Researcher: A phenylalanine on a beta strand of this target, a GNAT family N-acetyltransferase from Bacillales, marks the site where a minibinder is meant to sit.

The target sequence is MEEYYTEEHQSQKIITSKADMMEDRRYSFVVCHKEDDRIIGSIGLSFVVRGPLQSCMIGFDLDQAYNGKGYMTEAVKQVVRYAFDELKFHRIVGEASPRNPGSIRVLEKAGFHKEGISRSNVKINGEWEDHQVLAIINPSEDI

The starting binder is SPSRRSSVELSFGDDAARFDEFMRLLSEKIEALKKAARDDAAARRRARELRDRIAERFGLSPRLVDSLARWLARNPGARAALRRYFHILVID

Modelled complex:
């Protein structure tokens, strides 16, 4: 599944607007462990909504060999700082399965707060699953 | 504790042409690495040349370029996640 925004820049006005969305649609961060120069995971910002919302969603993935050592927490903090300071987001949302308490702990340690449960959010292995919703708010008034 | 550090080593921002060049060179290196695995000496030289060119052109260590190429080769879906706002975070 490639890019659902990359295909259709047909009219001049639509092309200009769609190009702006594509450039501001996703931000990808590849996490490298300096000591061994290994790529150990990634972080993405997606579902960008501008205007009065200035919001995006964060997701991340870490090689299991590096779990529980604070690497992803530090990486998430850096991405949040970049998102607030450089990308001017006001709000970042993370959703995590209750079956992945490590992701919830990473988000909480990075400063996210729980906002509730998104009930029956996604179907996994034939079962509809709830997701924990967490968010972090930009303390800066510059937005 | 403050023992962890991170930094952004590479960012393309609004420079779409620079990002497109980066991805093109990385793709060529990945293909050269695949050929080099078949004991192809010319492909090994090409992979080293691309590593060094990418490192110099984009201000990366050659070792990091190799790690990124191997990671993308093993994770085809990760290529689709890369966009113009691609960054490398380095953690101590």

How do they meet?

Modeller: All structures and binding effects here are calculated, and only experiments could confirm them. That phenylalanine is target Phe29. The binder's second strand, including His87, Leu89 and Ile91, pairs with the target's backbone from Ser28 to Lys34. Its side chains reach Phe29 and the target helix bearing Tyr71, Ala75, Gln78 and Tyr82, while binder Trp71 covers target Val30 and Ile39.

Researcher: Each design changes the running best, initially the starting binder. What does Leu68→Arg/Leu82→Gly/Leu89→Ile/Asp92→Tyr do?

Modeller: Predicted affinity falls. Binder Leu89 originally pairs with target Val30 and Cys32 and rests against Ala75 and Gln78, whereas the other changed residues only graze the target. The variant cannot be placed reliably, so the cause is unresolved.

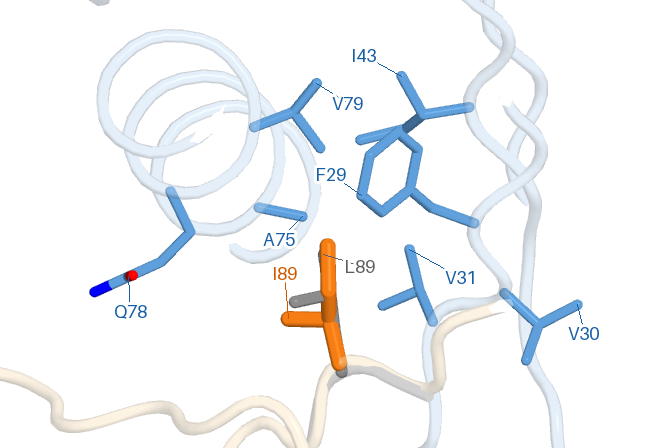
Leu89→Ile near target Phe29, Ala75 and Gln78, with the old side chain gray, the new one orange and target residues blue. Only one of the repeated predictions is pictured each time, with dashes for its possible hydrogen bonds; a bond that most other predictions lack is treated as absent in the text.

Researcher: And Arg4→Thr/Leu64→Tyr?

Modeller: The calculation disfavors it, and its placement is uncertain. Binder Arg4 starts out hydrogen bonding to the backbone of target Lys69, and Leu64, in the third helix, touches target Cys32. Threonine may lack the reach, or tyrosine may be too bulky.

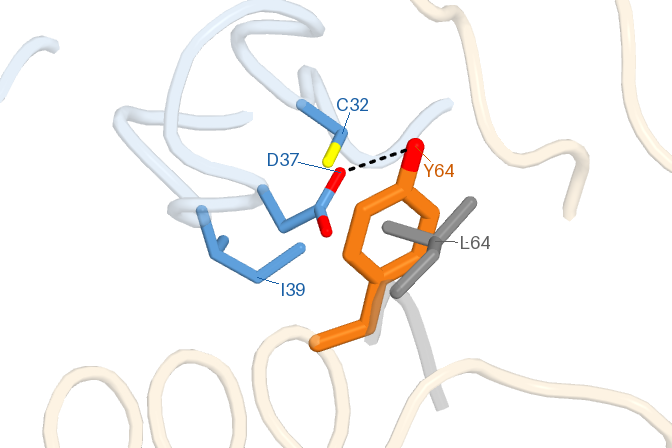
Leu64→Tyr beside target Cys32, Asp37 and Ile39.

Researcher: What about Arg84→Gln/Val90→Ile?

Modeller: Predicted affinity is about the same, so the running best stays. Neutral glutamine gives up the binder loop's salt bridge to target Glu23, while the longer Ile90 adds target Cys32 to its contact with Lys34. These may offset each other, or both may matter little.

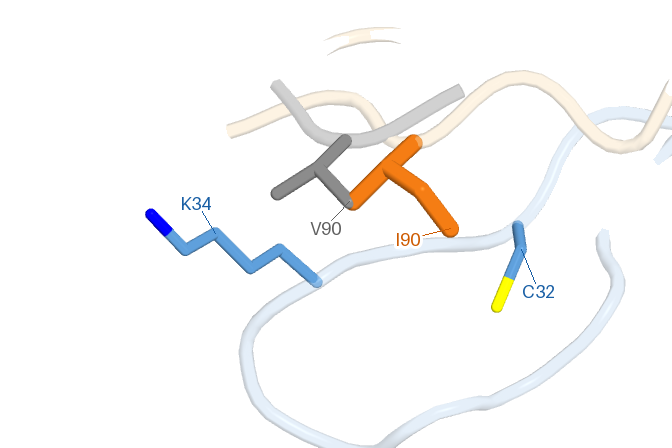
Val90→Ile beside target Cys32 and Lys34.

Researcher: How does Ser11→Leu/Leu25→Gln/Ser27→Ala/Val90→Thr fare?

Modeller: It is expected to bind about as well, and is not kept. Binder positions 11, 25 and 27 have no lasting target contact before or after. Threonine, branched like valine, still meets target Lys34, suggesting that position 90 tolerates some polarity.

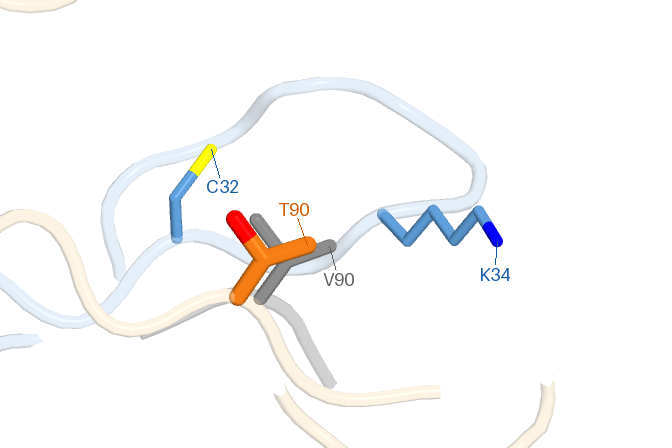
Val90→Thr beside target Cys32 and Lys34.

Researcher: What happens with Arg5→Lys/Leu82→Val/Phe86→Tyr/Leu89→Lys?

Modeller: This is predicted to bind much more weakly, with no dependable arrangement. Binder Phe86 had covered target Val30, and Leu89 had met Ala75. Adding a hydroxyl and a charge at these nonpolar contacts could be costly, though no change is isolated.

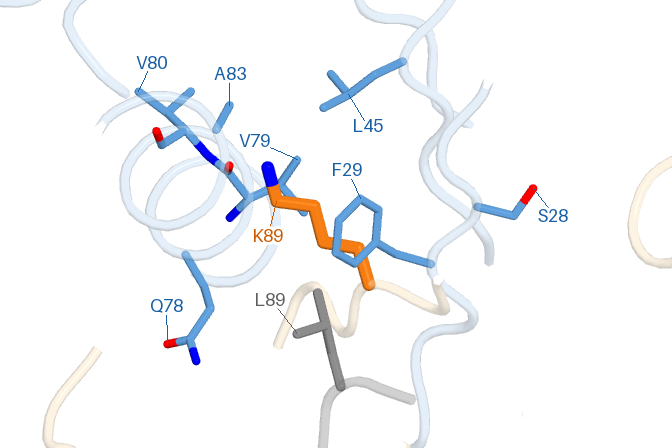
Leu89→Lys, laid onto the earlier pose, near target Phe29, Gln78 and Val79.

Researcher: And Arg63→Pro/Tyr85→His/Phe86→Tyr/Leu89→Phe?

Modeller: Predicted affinity falls sharply, and the binding geometry is unclear. Proline cannot make binder Arg63's salt bridge to target Asp37 and may disturb the third helix. The other changes all sit along the stretch that pairs with the target's strand, so there are several suspects.

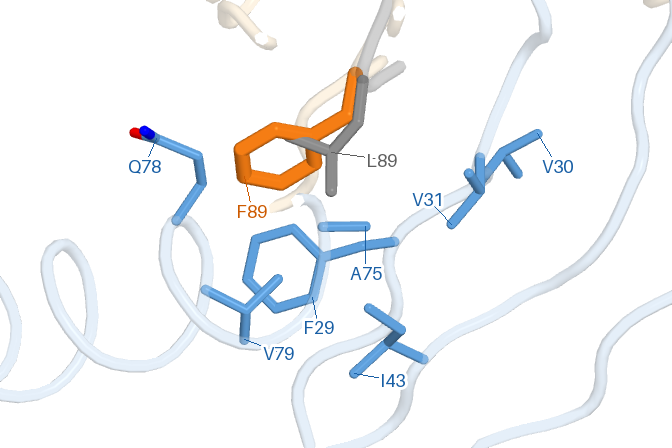
Leu89→Phe near target Phe29, Val31, Ala75 and Gln78.

Researcher: What does Arg4→Trp/Ala80→Asp give?

Modeller: Essentially no change in predicted affinity, and the running best stands. Binder position 4 loses its contacts with target Lys69, Tyr71 and Glu74, and the tryptophan merely brushes Gln78. Binder Asp80 grazes target Ser28. Binder Asp92 gains a salt bridge to target Lys34, which might compensate.

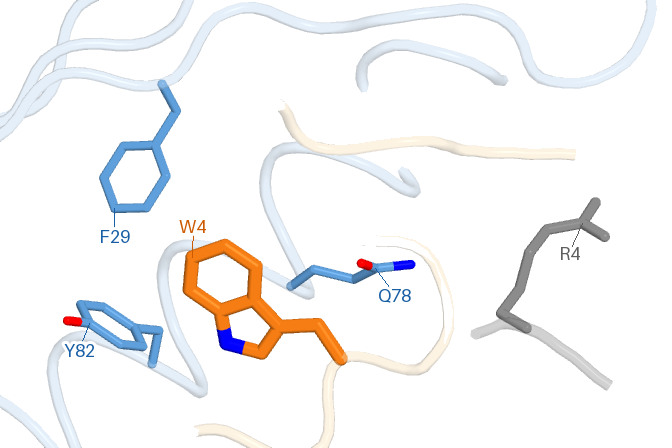
Arg4→Trp near target Phe29, Gln78 and Tyr82, with the old binder laid onto the new pose.

Researcher: How about Arg5→Glu/Leu64→Thr/Leu68→Gly/Tyr85→Leu?

Modeller: The calculation strongly disfavors it and settles on no trustworthy complex. Binder Tyr85 had touched target Glu23 and paired with Ser28. Threonine and glycine may also destabilize the binder's third helix, and Glu5 puts an acid near target Glu74, but these are inferences.

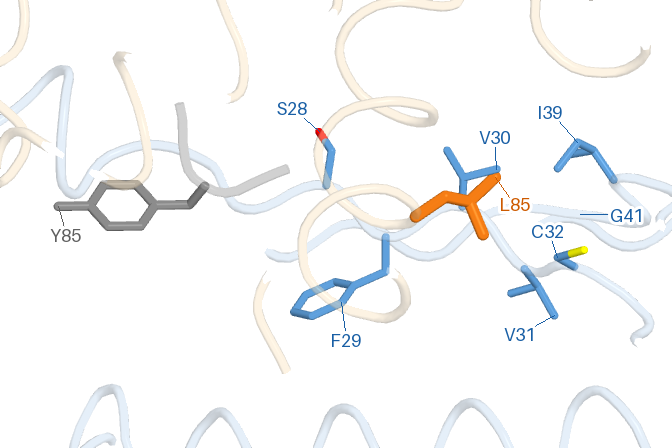
Tyr85→Leu, laid onto the earlier pose, near target Ser28, Phe29 and Val30.

Researcher: What about Val8→Ile/Ala81→Gln?

Modeller: Predicted affinity is much higher, and this becomes the running best. In the binder's first strand, Val8 had no persistent contact, but the longer isoleucine reaches target Tyr82. In the fourth helix, Ala81's backbone hydrogen bond to target Ser28 gives way to one between Gln81 and target Arg26. Extra reach plausibly helps at either site, one nonpolar and one polar.

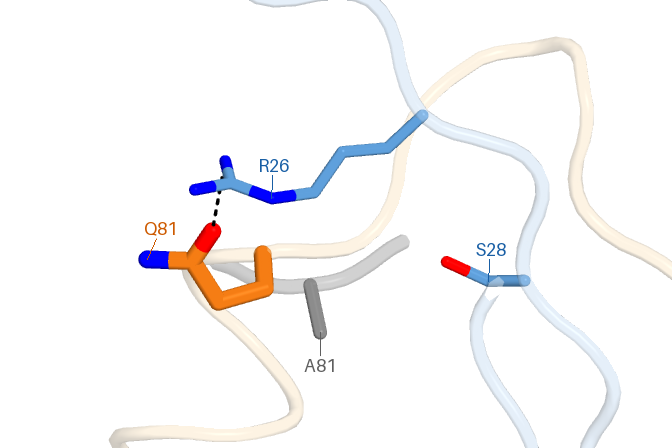
Ala81→Gln beside target Arg26 and Ser28.

Researcher: From there, what does Ser6→Tyr/Tyr85→Leu/Ile88→Val/Ile91→Gln do?

Modeller: It is expected to be a far weaker binder, and its position on the target is doubtful. Binder Ser6 had hydrogen bonded to target Glu74, where tyrosine may not fit. Ile91 had leaned on target Tyr71, a ring that may suit a polar amide less well.

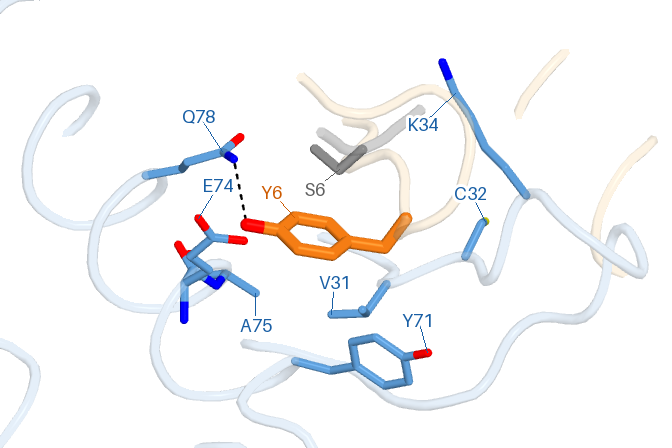
Ser6→Tyr near target Tyr71, Glu74 and Gln78.

Researcher: And Trp71→Phe/Ile91→Val?

Modeller: Predicted affinity is much lower. The smaller ring at binder position 71 leaves target Val30 and lies against Ile39, Gly41 and Ser42. Binder Val91 keeps the backbone pairing and adds target Val31 and Ala75, while binder Arg4 loses its contacts. Losing tryptophan's broad coverage is a plausible cause, though it is not isolated.

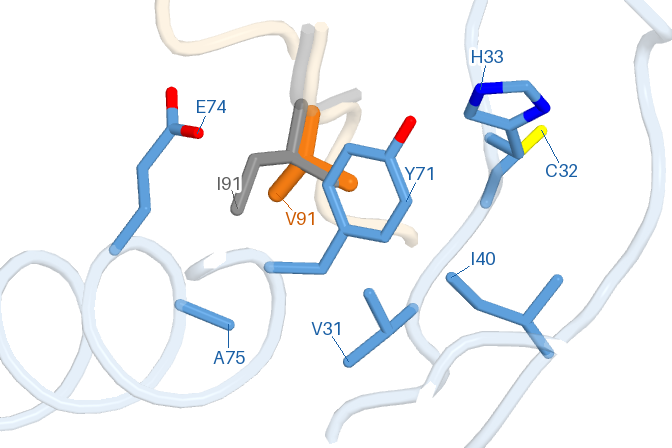
Ile91→Val among target Val31, Tyr71, Glu74 and Ala75.

Researcher: What happens with Ala78→Phe/Ile91→Val/Asp92→Asn?

Modeller: The calculation favors it, making it the running best. Binder Ala78, in the fourth helix, had no stable contact, whereas phenylalanine spreads over target Ser28, Val30 and Ser42. Val91 meets target Val31, Tyr71 and Ala75, and Asn92 stays against target Lys34. The added ring may supply the gain. Since Val91 and the lost Arg4 contacts recur here, suspicion for the previous design shifts toward Trp71→Phe.

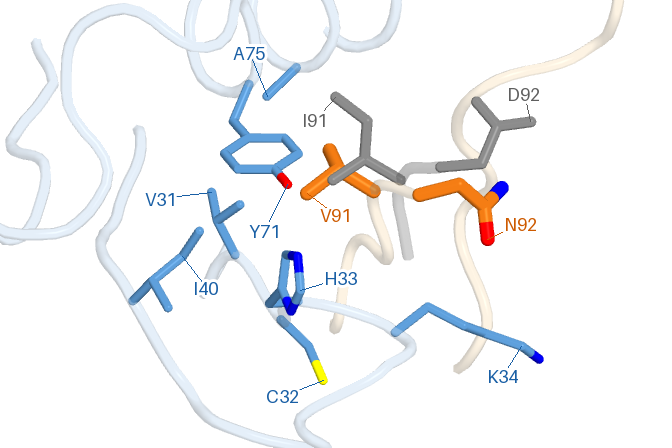
Ile91→Val/Asp92→Asn near target Val31, Lys34, Tyr71 and Ala75.

Researcher: How does Tyr85→Glu/Phe86→Val fare?

Modeller: It is predicted to bind more weakly. Binder position 85 loses its contact with target Tyr27 and its backbone pairing with Ser28. Val86 retains target Val30 but no longer reaches Ser28, and binder His87 loses hydrogen bonds too. This end of the pairing seems to fray, perhaps partly because glutamate sits near target Glu23 and Asp24.

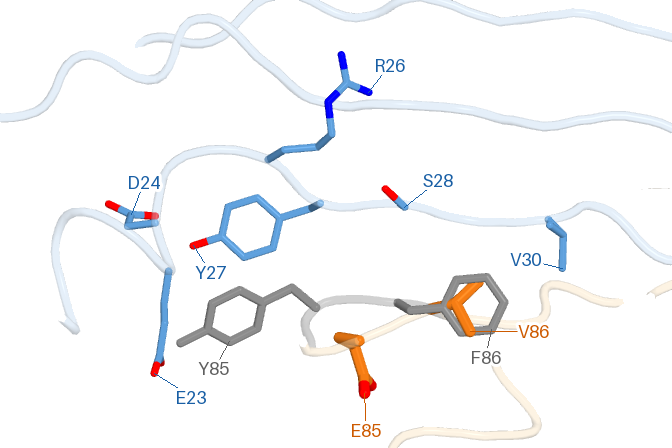
Tyr85→Glu/Phe86→Val near target Glu23, Tyr27, Ser28 and Val30.

Researcher: What about Ile8→Val/Val91→Met?

Modeller: Predicted affinity falls steeply. Shortening binder position 8 removes its contact with target Tyr82. Met91 keeps the backbone pairing but leaves target Val31 and Tyr71, touching Glu74 and Ala75. A compact branched side chain may fill that spot better than a flexible one, though either change could be responsible.

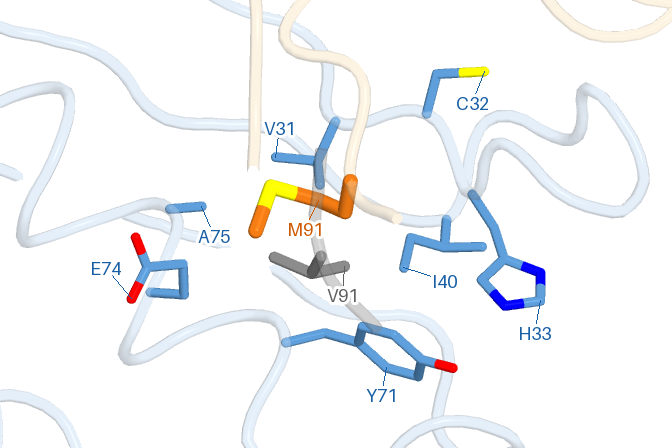
Val91→Met among target Val31, Tyr71, Glu74 and Ala75.

Researcher: And Leu64→Met/Tyr85→Asn?

Modeller: Predicted affinity rises, and both changes carry forward. Binder Asn85 preserves the contacts with target Tyr27 and Ser28 and adds a hydrogen bond to the backbone of Glu23, which neighboring binder Arg84 now bonds to as well. Met64 keeps target Cys32 but loses Ile39. A small neutral amide may suit this polar loop, although its effect is not separated from methionine's.

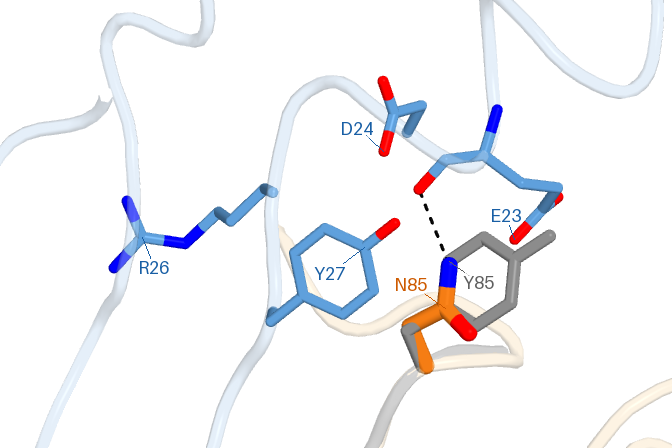
Tyr85→Asn beside target Glu23, Arg26 and Tyr27.

Researcher: What does Asn85→Ile/His87→Val do?

Modeller: The result is strongly disfavored by the calculation. The binder shifts: both new side chains land on target Val30, and the earlier hydrogen bonds from these positions disappear. Binder Phe86 takes over His87's contacts with target Phe29 and Tyr82. The strand appears to slip out of register, possibly because isoleucine cannot anchor the loop as asparagine did.

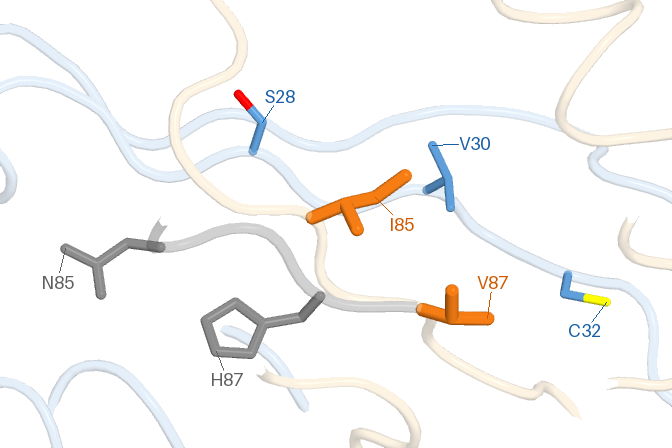
His87→Val/Asn85→Ile near target Ser28, Val30 and Cys32, with the old binder laid onto the new pose.

Researcher: How about Ser6→Ala/Ala43→Gly/Met64→Ala/His87→Ile?

Modeller: This is predicted to bind more tightly and becomes the running best. Binder Ile87 keeps histidine's pairing with target Ser28 and Val30 and its contacts with Phe29 and Tyr82, rings that may prefer a nonpolar partner. Binder Ala6 settles against target Glu74, Ala64 only skims target Cys32 and Asp37, and Gly43 is away from the interface. Binder Asn85 trades target Ser28 for the backbone of Arg26, and binder Leu89 moves toward target Phe29. No single change can take the credit.

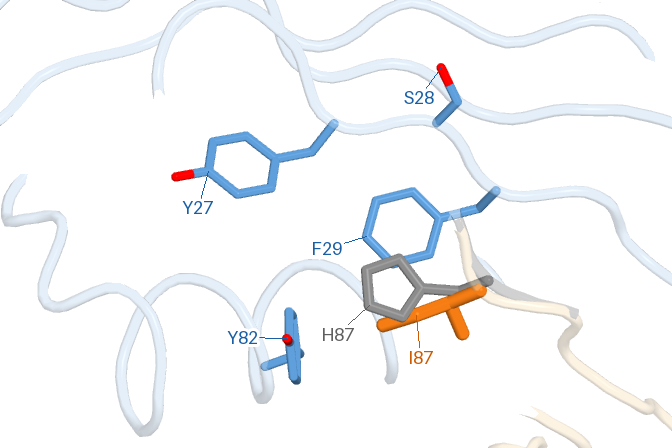
His87→Ile beside target Ser28, Phe29 and Tyr82.

Researcher: And Arg4→Tyr/Ile88→Val/Leu89→Tyr?

Modeller: Predicted affinity is far lower. Binder position 4 loses its hydrogen bond to target Lys69, while Val88 still touches target Val30. Tyr89 keeps the backbone pairing and target Phe29, but exchanges Val31 for Gln78 and Val79. Binder Ile8 also loses target Tyr82, so the larger ring may crowd this patch.

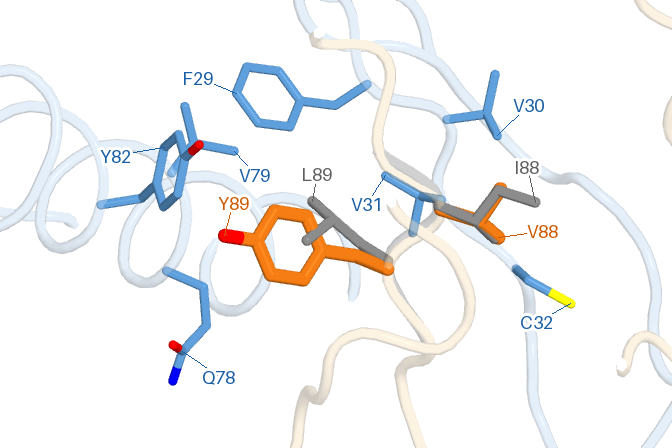
Leu89→Tyr/Ile88→Val near target Phe29, Val30, Val31 and Gln78.

Researcher: Which design is best overall?

Modeller: The one that introduces Ile87. It is expected to be a much stronger binder than the start, with a confidently modelled interface. In all, it carries Ser6→Ala/Val8→Ile/Ala43→Gly/Leu64→Ala/Ala78→Phe/Ala81→Gln/Tyr85→Asn/His87→Ile/Ile91→Val/Asp92→Asn.

Its sequence is SPSRRASIELSFGDDAARFDEFMRLLSEKIEALKKAARDDAAGRRRARELRDRIAERFGLSPRAVDSLARWLARNPGFRAQLRRNFIILVVN

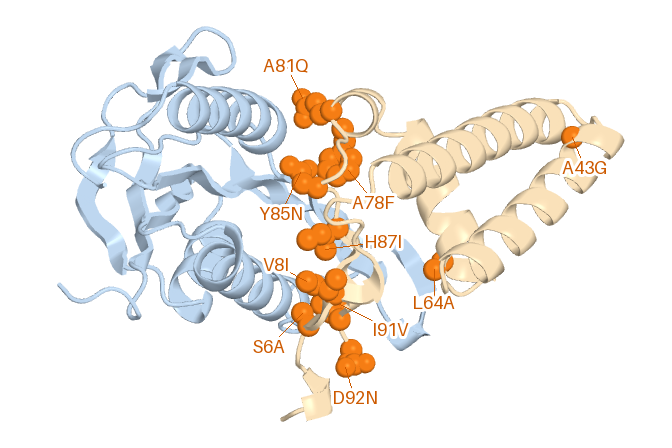
The whole final complex, with the target pale blue, the binder pale orange and side chains that differ from the start as orange spheres.

Researcher: So what does this target want from a binder?

Modeller: The predictions favor a strand paired in register with target Ser28 through Lys34. Binder Ile87, Leu89 and Val91, joined by Ile8, offer aliphatic side chains to target Phe29, Val31, Tyr71 and Tyr82. Around target Val30, the predictions favor large rings at binder positions 71, 78 and 86. At the edges, they favor polar partners: binder Gln81 and Asn85 for the target loop around Arg26, and Arg63 for target Asp37. Binder position 90 looks tolerant.

The calculations argue against shrinking binder Trp71 or Phe86, an acidic or aliphatic residue at 85, a ring or charge at 89, and a long flexible side chain at 91. Those changes all came alongside others, so each warning is provisional.